# Mutating a nanobody against a putative monooxygenase

Our target was a putative monooxygenase from Pseudomonadota.

Target sequence: MPKPHTVIVVLEARAGKEQALASGLKAVVKPSRSEDTCLEYRLHQNSDNPTQFVLYEQWESREKYQEQFTKLIL

Starting nanobody, numbered sequentially: QVQLQESGGGLVEAGGSLRLSCLGSGLDSSILAMGWFRQAPGKEREFVASINLSKGDTNYADSVKGRFTISRDNAKNTVYLQMSSLKPEDTAVYYCAGFRRYEFDVWGQGTQVTVSS

A model of the two together, with the target as the first chain:
């Protein structure tokens, strides 16, 4: 039975904003890969259309992925 | 709710230095990185620097590399931008911003930096 939760995120920057989006995404790649519950975290930018980015993520579970968005106490 | 407040802006002569501060309140674990952006009159907002809040990794725009340093206080909730060797081209409103997983979506009101020749 597969346990991991896979997430593919397609992101598009507005024209002229590619560097801002890339810089933010790049800032969290290595730290995300270092999380105990993160199995994969890879950032790709389309070389033919630099406004397009794809993140490939794998987490131990959907719940562990969801913890990345919210406070523990809500 | 997450709120960011910048301070430390002002008027400075070319070659001078300023230190900007960004005080965060209501921060939660969904904020993964903090960044500085700037917007000059008639131009679009541009990235300056970022720091990861967990591991401390930093990133800089080429135009400021070697002159600006982003850092954070170990007591937390405050991120700094140390600006050195300032040029008139650095004149802008500087914004602090928080990165959730896929976008910078928390912003301060900005602080004006003016570099005179």
């Amino acid at each position: 039975m597969p346990k991991p939760h896979t997430v593919i995120v397609v992101l598009e920057a507005r024209a002229g904003k590619e560097q801002a989006l890339a810089s933010g995404l790049k800032a969290v790649v290595k730290p995300s890969r270092s999380e105990d519950t993160c199995l994969e975290y890879r950032l790709h930018q389309n070389s033919d259309n630099p406004t397009q980015f794809v993140l490939y993520e794998q987490w131990e579970s959907r719940e562990k992925y969801q913890e990345q968005f919210t406070k523990l106490i809500l | 709710q997450v709120q960011l407040q910048e301070s430390g802006g002002g008027l400075v002569e070319a070659g001078g230095s300023l230190r900007l501060s960004c005080l965060g309140s209501g921060l939660d674990s969904s904020i993964l990185a903090m960044g500085w952006f700037r917007q000059a009159p008639g131009k679009e907002r541009e990235f300056v620097a970022s720091i990861n809040l967990s591991k401390g990794d930093t990133n800089y725009a080429d135009s400021v590399k070697g002159r600006f340093t982003i850092s954070r206080d170990n007591a937390k909730n405050t991120v700094y931008l140390q600006m050195s060797s300032l040029k008139p081209e650095d004149t802008a409103v500087y914004y602090c911003a928080g990165f959730r997983r896929y976008e910078f979506d928390v912003w301060g009101q900005g602080t004006q930096v003016t570099v005179s020749s």

Everything I say here about structures and binding comes from computed predictions, not measurements.

## Y102N

With Y102N, in the binder's CDR3, the predicted complex was likely looser than with the starting design. Tyr102 had packed against the target's Val9, Leu11, Leu55 and Phe69 and hydrogen-bonded to its Glu57 and Tyr65. Asparagine gave no reliable pose, presumably lacking the ring's bulk and reach. The starting design remained the current lead.

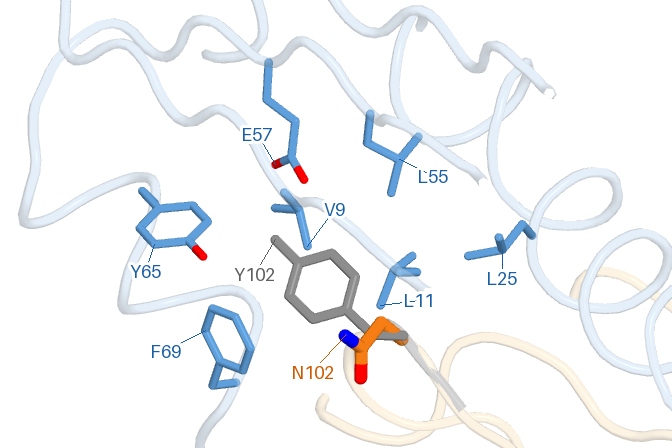
Y102N laid onto the earlier pose, with the old side chain gray, the new one orange, and target residues including Val9, Glu57 and Tyr65 blue. Throughout, dashed lines are the polar contacts of just the one model drawn; some don't hold up in repeat predictions, and the text doesn't count them.

## D28T

Introducing D28T into CDR1 greatly raised predicted affinity. Neither side chain made steady contact with the target, so local contacts don't explain why. The pose shifted, however, and the binder's Asn52, Phe99 and Arg100 gained packing against target Ala27, Leu21 and Leu72, respectively. This variant became the current lead.

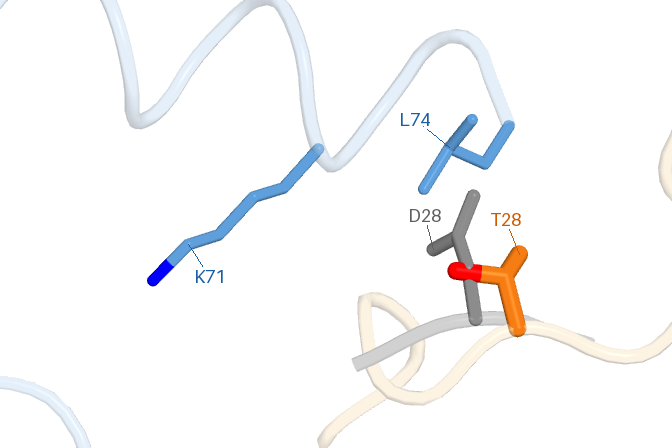
D28T near target Lys71 and Leu74, with the old binder laid onto the new pose.

## L32Y

As a variant of the current lead, L32Y was a stronger predicted binder. In CDR1, tyrosine kept leucine's contacts with target Val28 and Pro31 and added Ala27, so covering more helical surface may have helped. Meanwhile, binder Arg101 traded its salt bridge with target Glu57 for hydrogen bonds to target Ser32 and Tyr41. The mutation was carried forward alongside D28T.

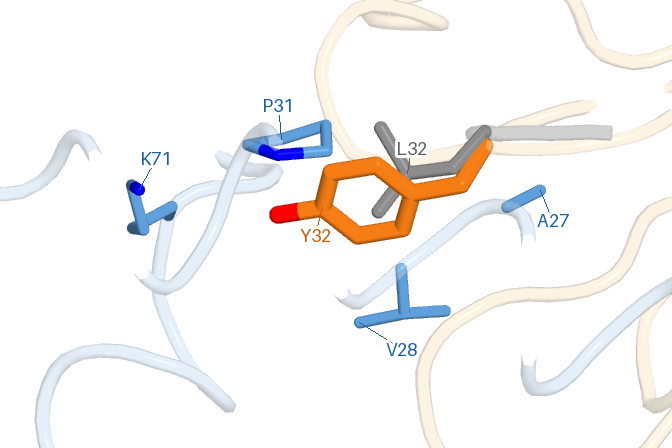
L32Y with target Ala27, Val28 and Pro31.

## R101T

The way I saw it, R101T was a large loss for predicted binding. This CDR3 arginine had hydrogen-bonded to the target's Ser32 and Tyr41 while resting against its Gln68 and Phe69. Threonine was probably too short to do the same, and no convincing pose emerged.

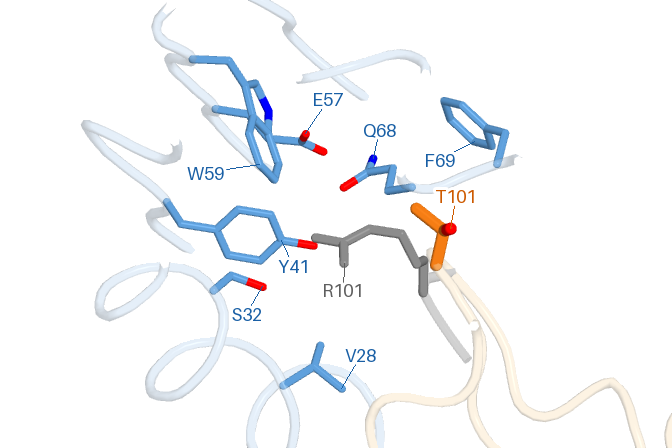
R101T with target Ser32, Tyr41, Gln68 and Phe69.

## N52A

It seemed that N52A, in CDR2, left computed affinity about where it was. Alanine touched target Ala27 as asparagine had, suggesting that the amide was dispensable. Binder Lys55 also came near the similarly charged target Lys30, at no evident net cost. The lead kept Asn52.

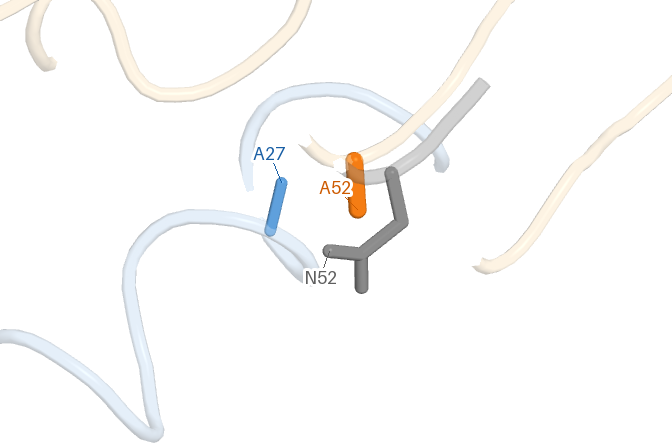
N52A beside target Ala27.

## R101Q

The modelled complex bearing R101Q was likely looser than with the current lead. Glutamine still lay against the target's Phe69, but lost its Gln68 contact and the hydrogen bonds to target Ser32 and Tyr41. A shorter, neutral polar group apparently could not stand in for arginine.

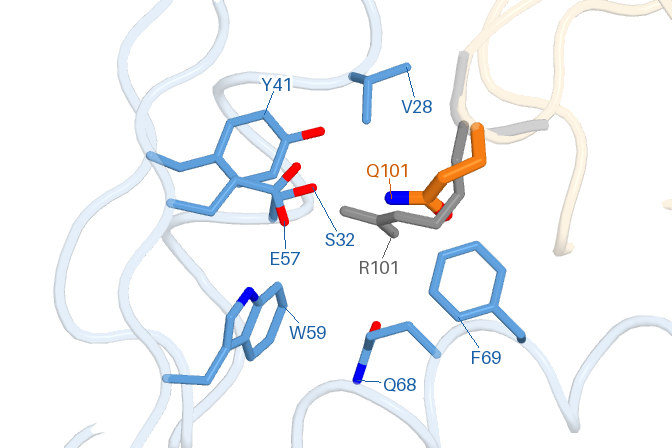
R101Q with target Ser32, Tyr41 and Phe69.

## F99I

Introducing F99I into CDR3 sharply lowered predicted affinity. Phe99 had lain across the target's helical Leu21, Gly24, Leu25 and Val28, whereas the isoleucine variant could not be placed reliably. Glycine leaves a hollow on a helix, which may suit a flat ring better than a branched chain.

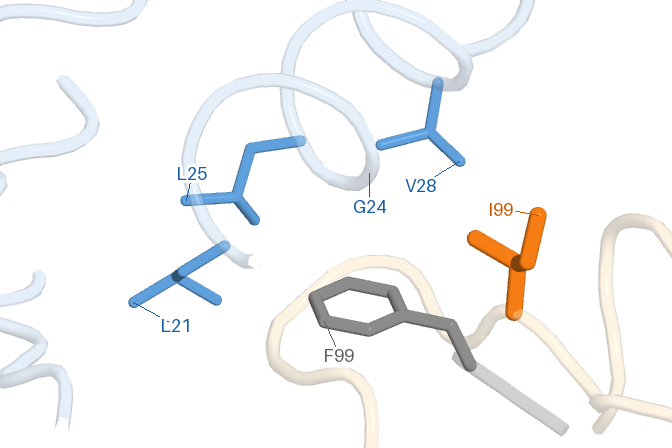
F99I with target Leu21, Gly24, Leu25 and Val28.

## R101Y

As a variant of the current lead, R101Y was predicted to be a weaker binder. Tyrosine preserved the packing against target Gln68 and Phe69 and hydrogen-bonded to the Gln68 backbone. But the bonds to target Ser32 and Tyr41 were gone again, which suggested that they, or arginine's charge, mattered.

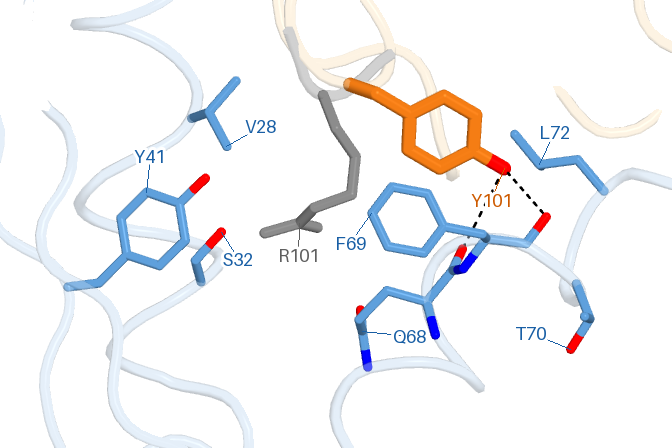
R101Y with target Ser32, Tyr41, Gln68 and Phe69.

## F99M

To my eye, F99M was a heavy loss for modelled binding. Where the binder's ring had covered the target helix around Gly24, methionine yielded no trustworthy pose. Taking this together with isoleucine, I inferred that being hydrophobic was not enough here, and that the ring's shape counted.

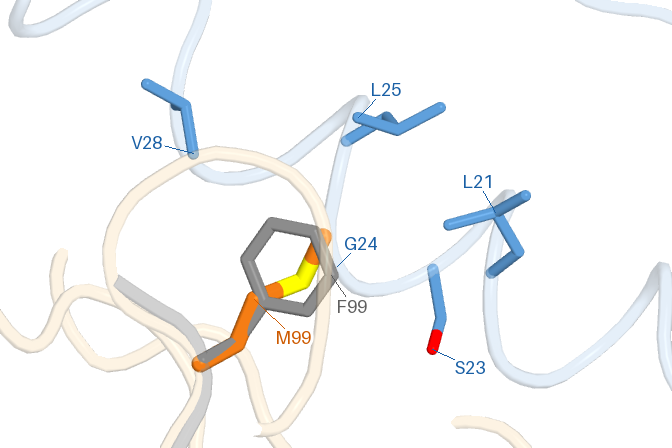
F99M laid onto the earlier pose, with target Leu21, Gly24 and Val28.

## S30K

It appeared that S30K, in CDR1, left expected affinity roughly unchanged. Serine had touched target Leu72, while lysine found no steady partner, and binder Leu27 lost its contact with Leu72 too. Those loop contacts seemed to contribute little. The lead kept its serine.

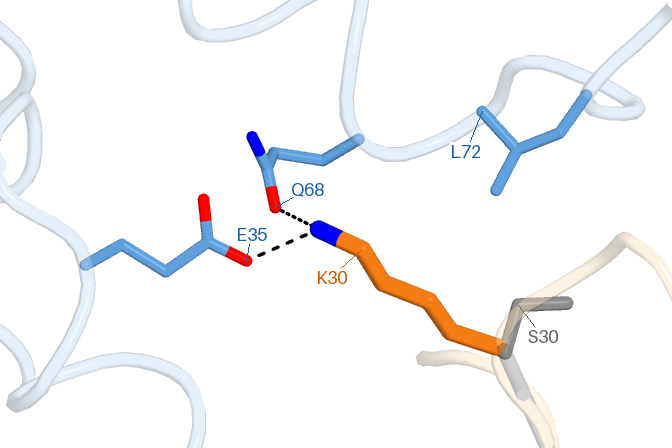
S30K with target Glu35, Gln68 and Leu72.

## N52L

With N52L, the predicted complex was likely far looser than with the current lead. Leucine still touched target Ala27, binder Asn59 gained contact with target Gln19, and binder Lys55 approached target Lys30. You might blame those like charges, but they also met in the harmless N52A step. Leucine's bulk may have been unwelcome, though the contacts don't settle it.

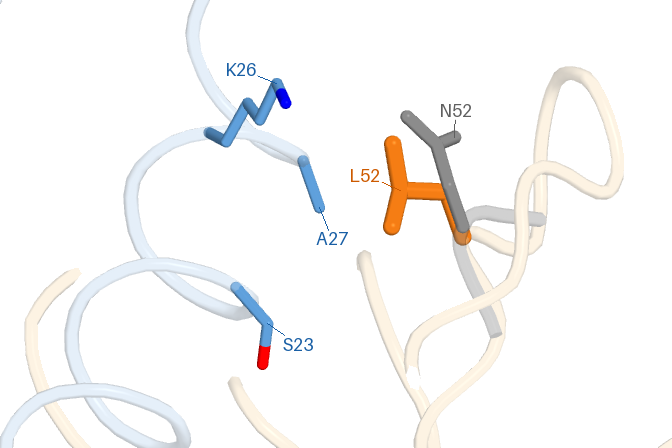
N52L with target Ser23, Lys26 and Ala27.

## L27F

Introducing L27F into CDR1 kept predicted affinity about level. Leucine had nestled against the target's terminal Leu72, Ile73 and Leu74, while phenylalanine only grazed target Lys71 and Leu72. That packing looked expendable, but with nothing gained, the lead stayed as it was.

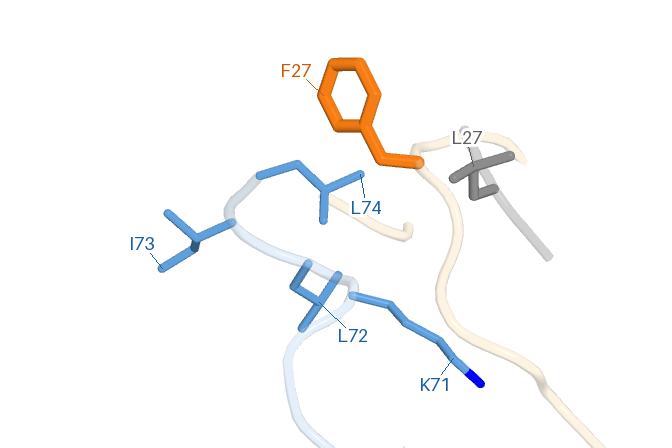
L27F with target residues Lys71 to Leu74.

## L27M

As a variant of the current lead, L27M was computed to bind about equally well. Methionine merely brushed target Leu72 and Ile73, and binder Arg101 regained its salt bridge with target Glu57. Together these changes made no clear difference, and the mutation was not kept.

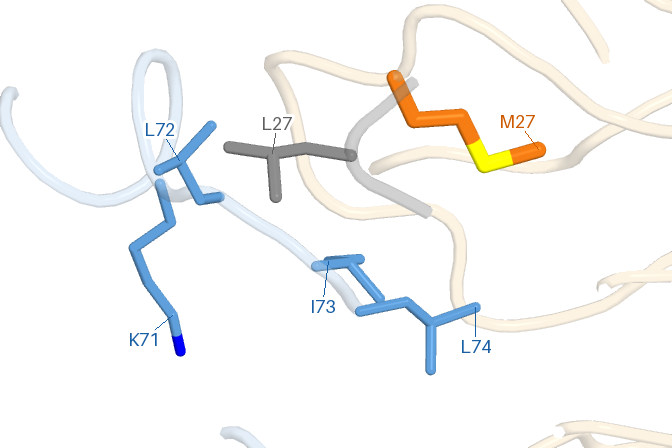
L27M with target residues Lys71 to Leu74.

## L27I

As I read it, L27I was a non-event for predicted binding. Isoleucine made only glancing contact with target Ile73 and Leu74. The lead retained Leu27, although this position seemed indifferent among the hydrophobic residues tried.

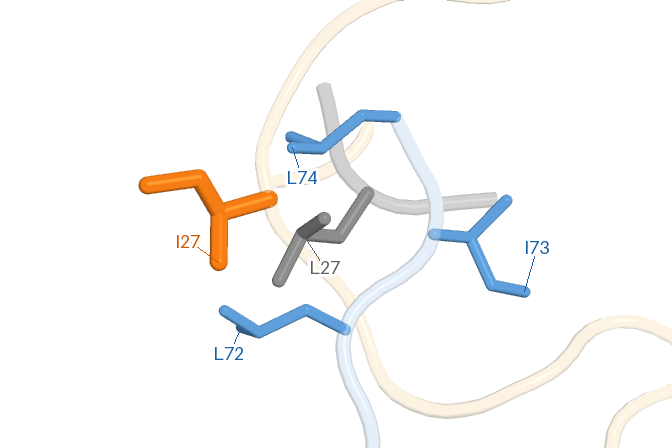
L27I near target Leu72, Ile73 and Leu74, with the old binder laid onto the new pose.

## S30Y

It seemed that S30Y left modelled affinity much where it was. Tyrosine leaned on target Lys71 in place of serine's contact with target Leu72. Exchanging one loop neighbour for another apparently bought nothing, and the lead was unchanged.

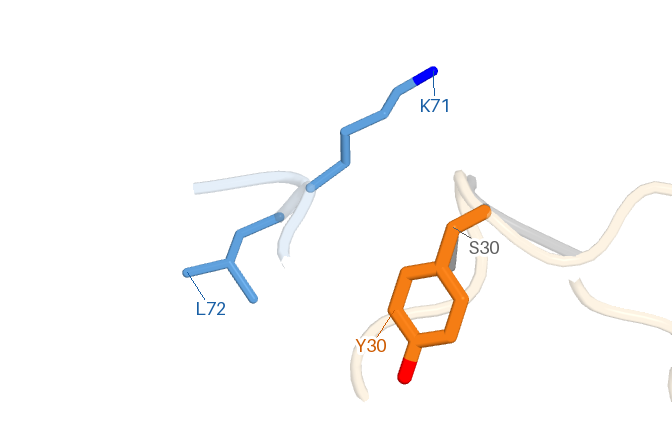
S30Y with target Lys71 and Leu72.

## R100W

The computed complex bearing R100W, in CDR3, was likely looser than with the current lead. Arginine had only skimmed target Val28, whereas tryptophan packed against target Phe69 and Leu72. Binder Ser30 gained contact with target Lys71, and binder Leu27 lost target Leu72, a loss tolerated in S30K. These contacts offered no clear explanation for the decline.

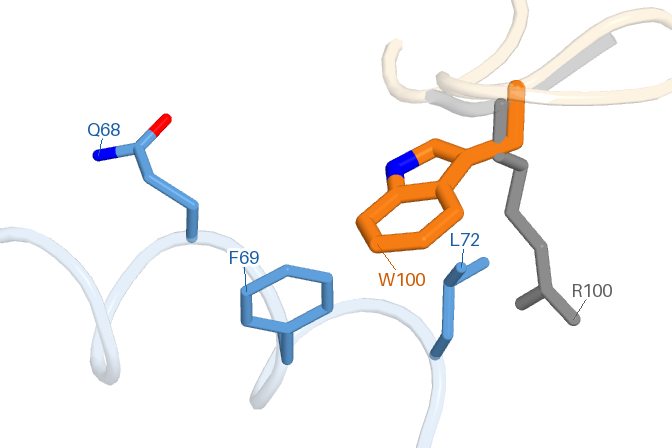
R100W with target Gln68, Phe69 and Leu72.

## Y102R

Introducing Y102R lowered predicted affinity steeply. Arginine kept contact with the target's Val9, hydrogen-bonded to its Tyr65 and even formed a salt bridge with its Glu57. But packing against target Leu11, Leu55 and Phe69 vanished. Binder Arg101 also let go of target Tyr41 and Phe69, and binder Leu27 of target Leu72. A charge pair apparently could not repay the loss of a ring in this largely hydrophobic site.

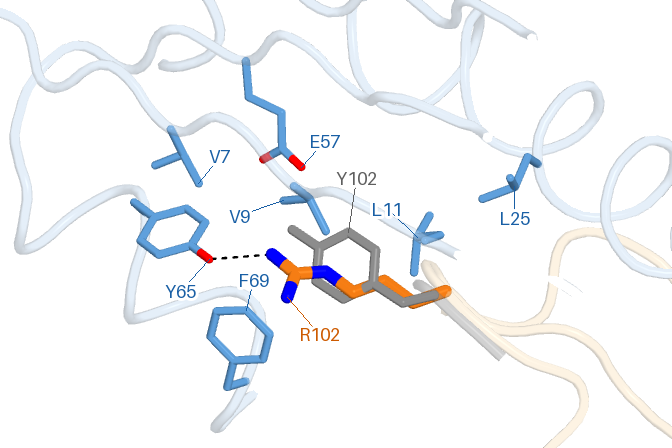
Y102R with target Val9, Leu11, Glu57 and Tyr65.

## F104K

As a variant of the current lead, F104K was a far weaker predicted binder. This CDR3 phenylalanine had rested on the target's helical Ala20, and lysine left no dependable pose. The charge may have suited that nonpolar spot poorly, or the ring may have supported CDR3 itself.

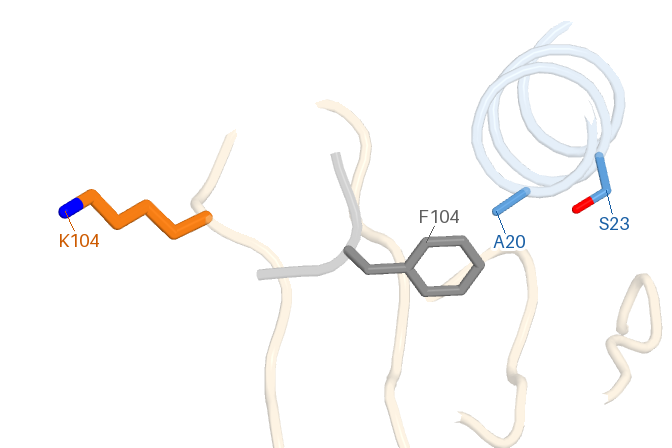
F104K laid onto the earlier pose, with target Ala20 and Ser23.

## Y102I

The way I saw it, Y102I was a major loss for predicted binding. Tyrosine's network of contacts gave way to no credible pose. Isoleucine is hydrophobic, but probably could not fill the same space, and it has no hydroxyl to offer target Glu57 and Tyr65.

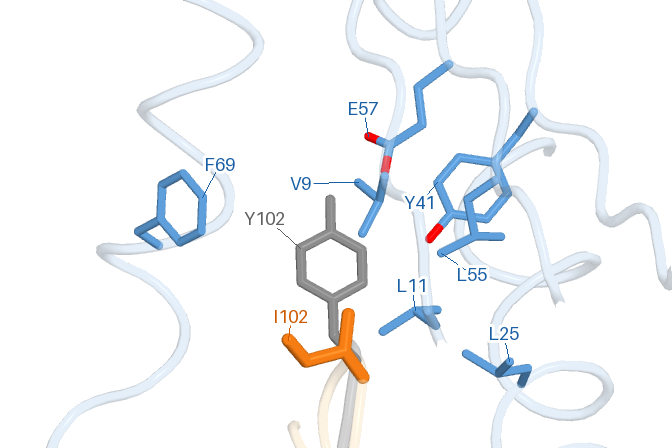
Y102I with target Val9, Leu11, Leu55 and Glu57.

## D28T with L32Y, and what the target wanted

The best design of the series carried D28T and L32Y, and its predicted binding ranked far above that of the start.

Final sequence: QVQLQESGGGLVEAGGSLRLSCLGSGLTSSIYAMGWFRQAPGKEREFVASINLSKGDTNYADSVKGRFTISRDNAKNTVYLQMSSLKPEDTAVYYCAGFRRYEFDVWGQGTQVTVSS

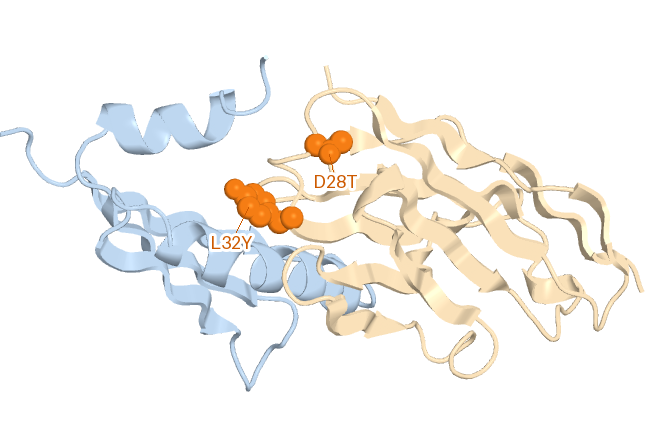
The whole final complex, with the target pale blue, the binder pale orange, and the side chains from D28T and L32Y as orange spheres.

So what should you take away? The predictions favored an interface carried by CDR3. They preferred Tyr102 for a site combining hydrophobic strand residues with hydrogen-bond partners, and Arg101 for reaching target Ser32 and Tyr41. They also favored the rings of binder Phe99 and Phe104 against the target's helical surface, around Gly24 and Ala20 respectively.

In CDR1, they favored the broad Tyr32 over leucine, and Thr28 over aspartate despite its lack of steady contact. Binder positions 27 and 30, facing the target's terminal loop, tolerated every replacement tried, and position 52 accepted asparagine or alanine.

They argued against leucine at binder position 52, tryptophan at 100, and swapping Arg101 or those CDR3 rings for any alternative tried. An extra salt bridge or more packing did not, by itself, ensure better predicted binding.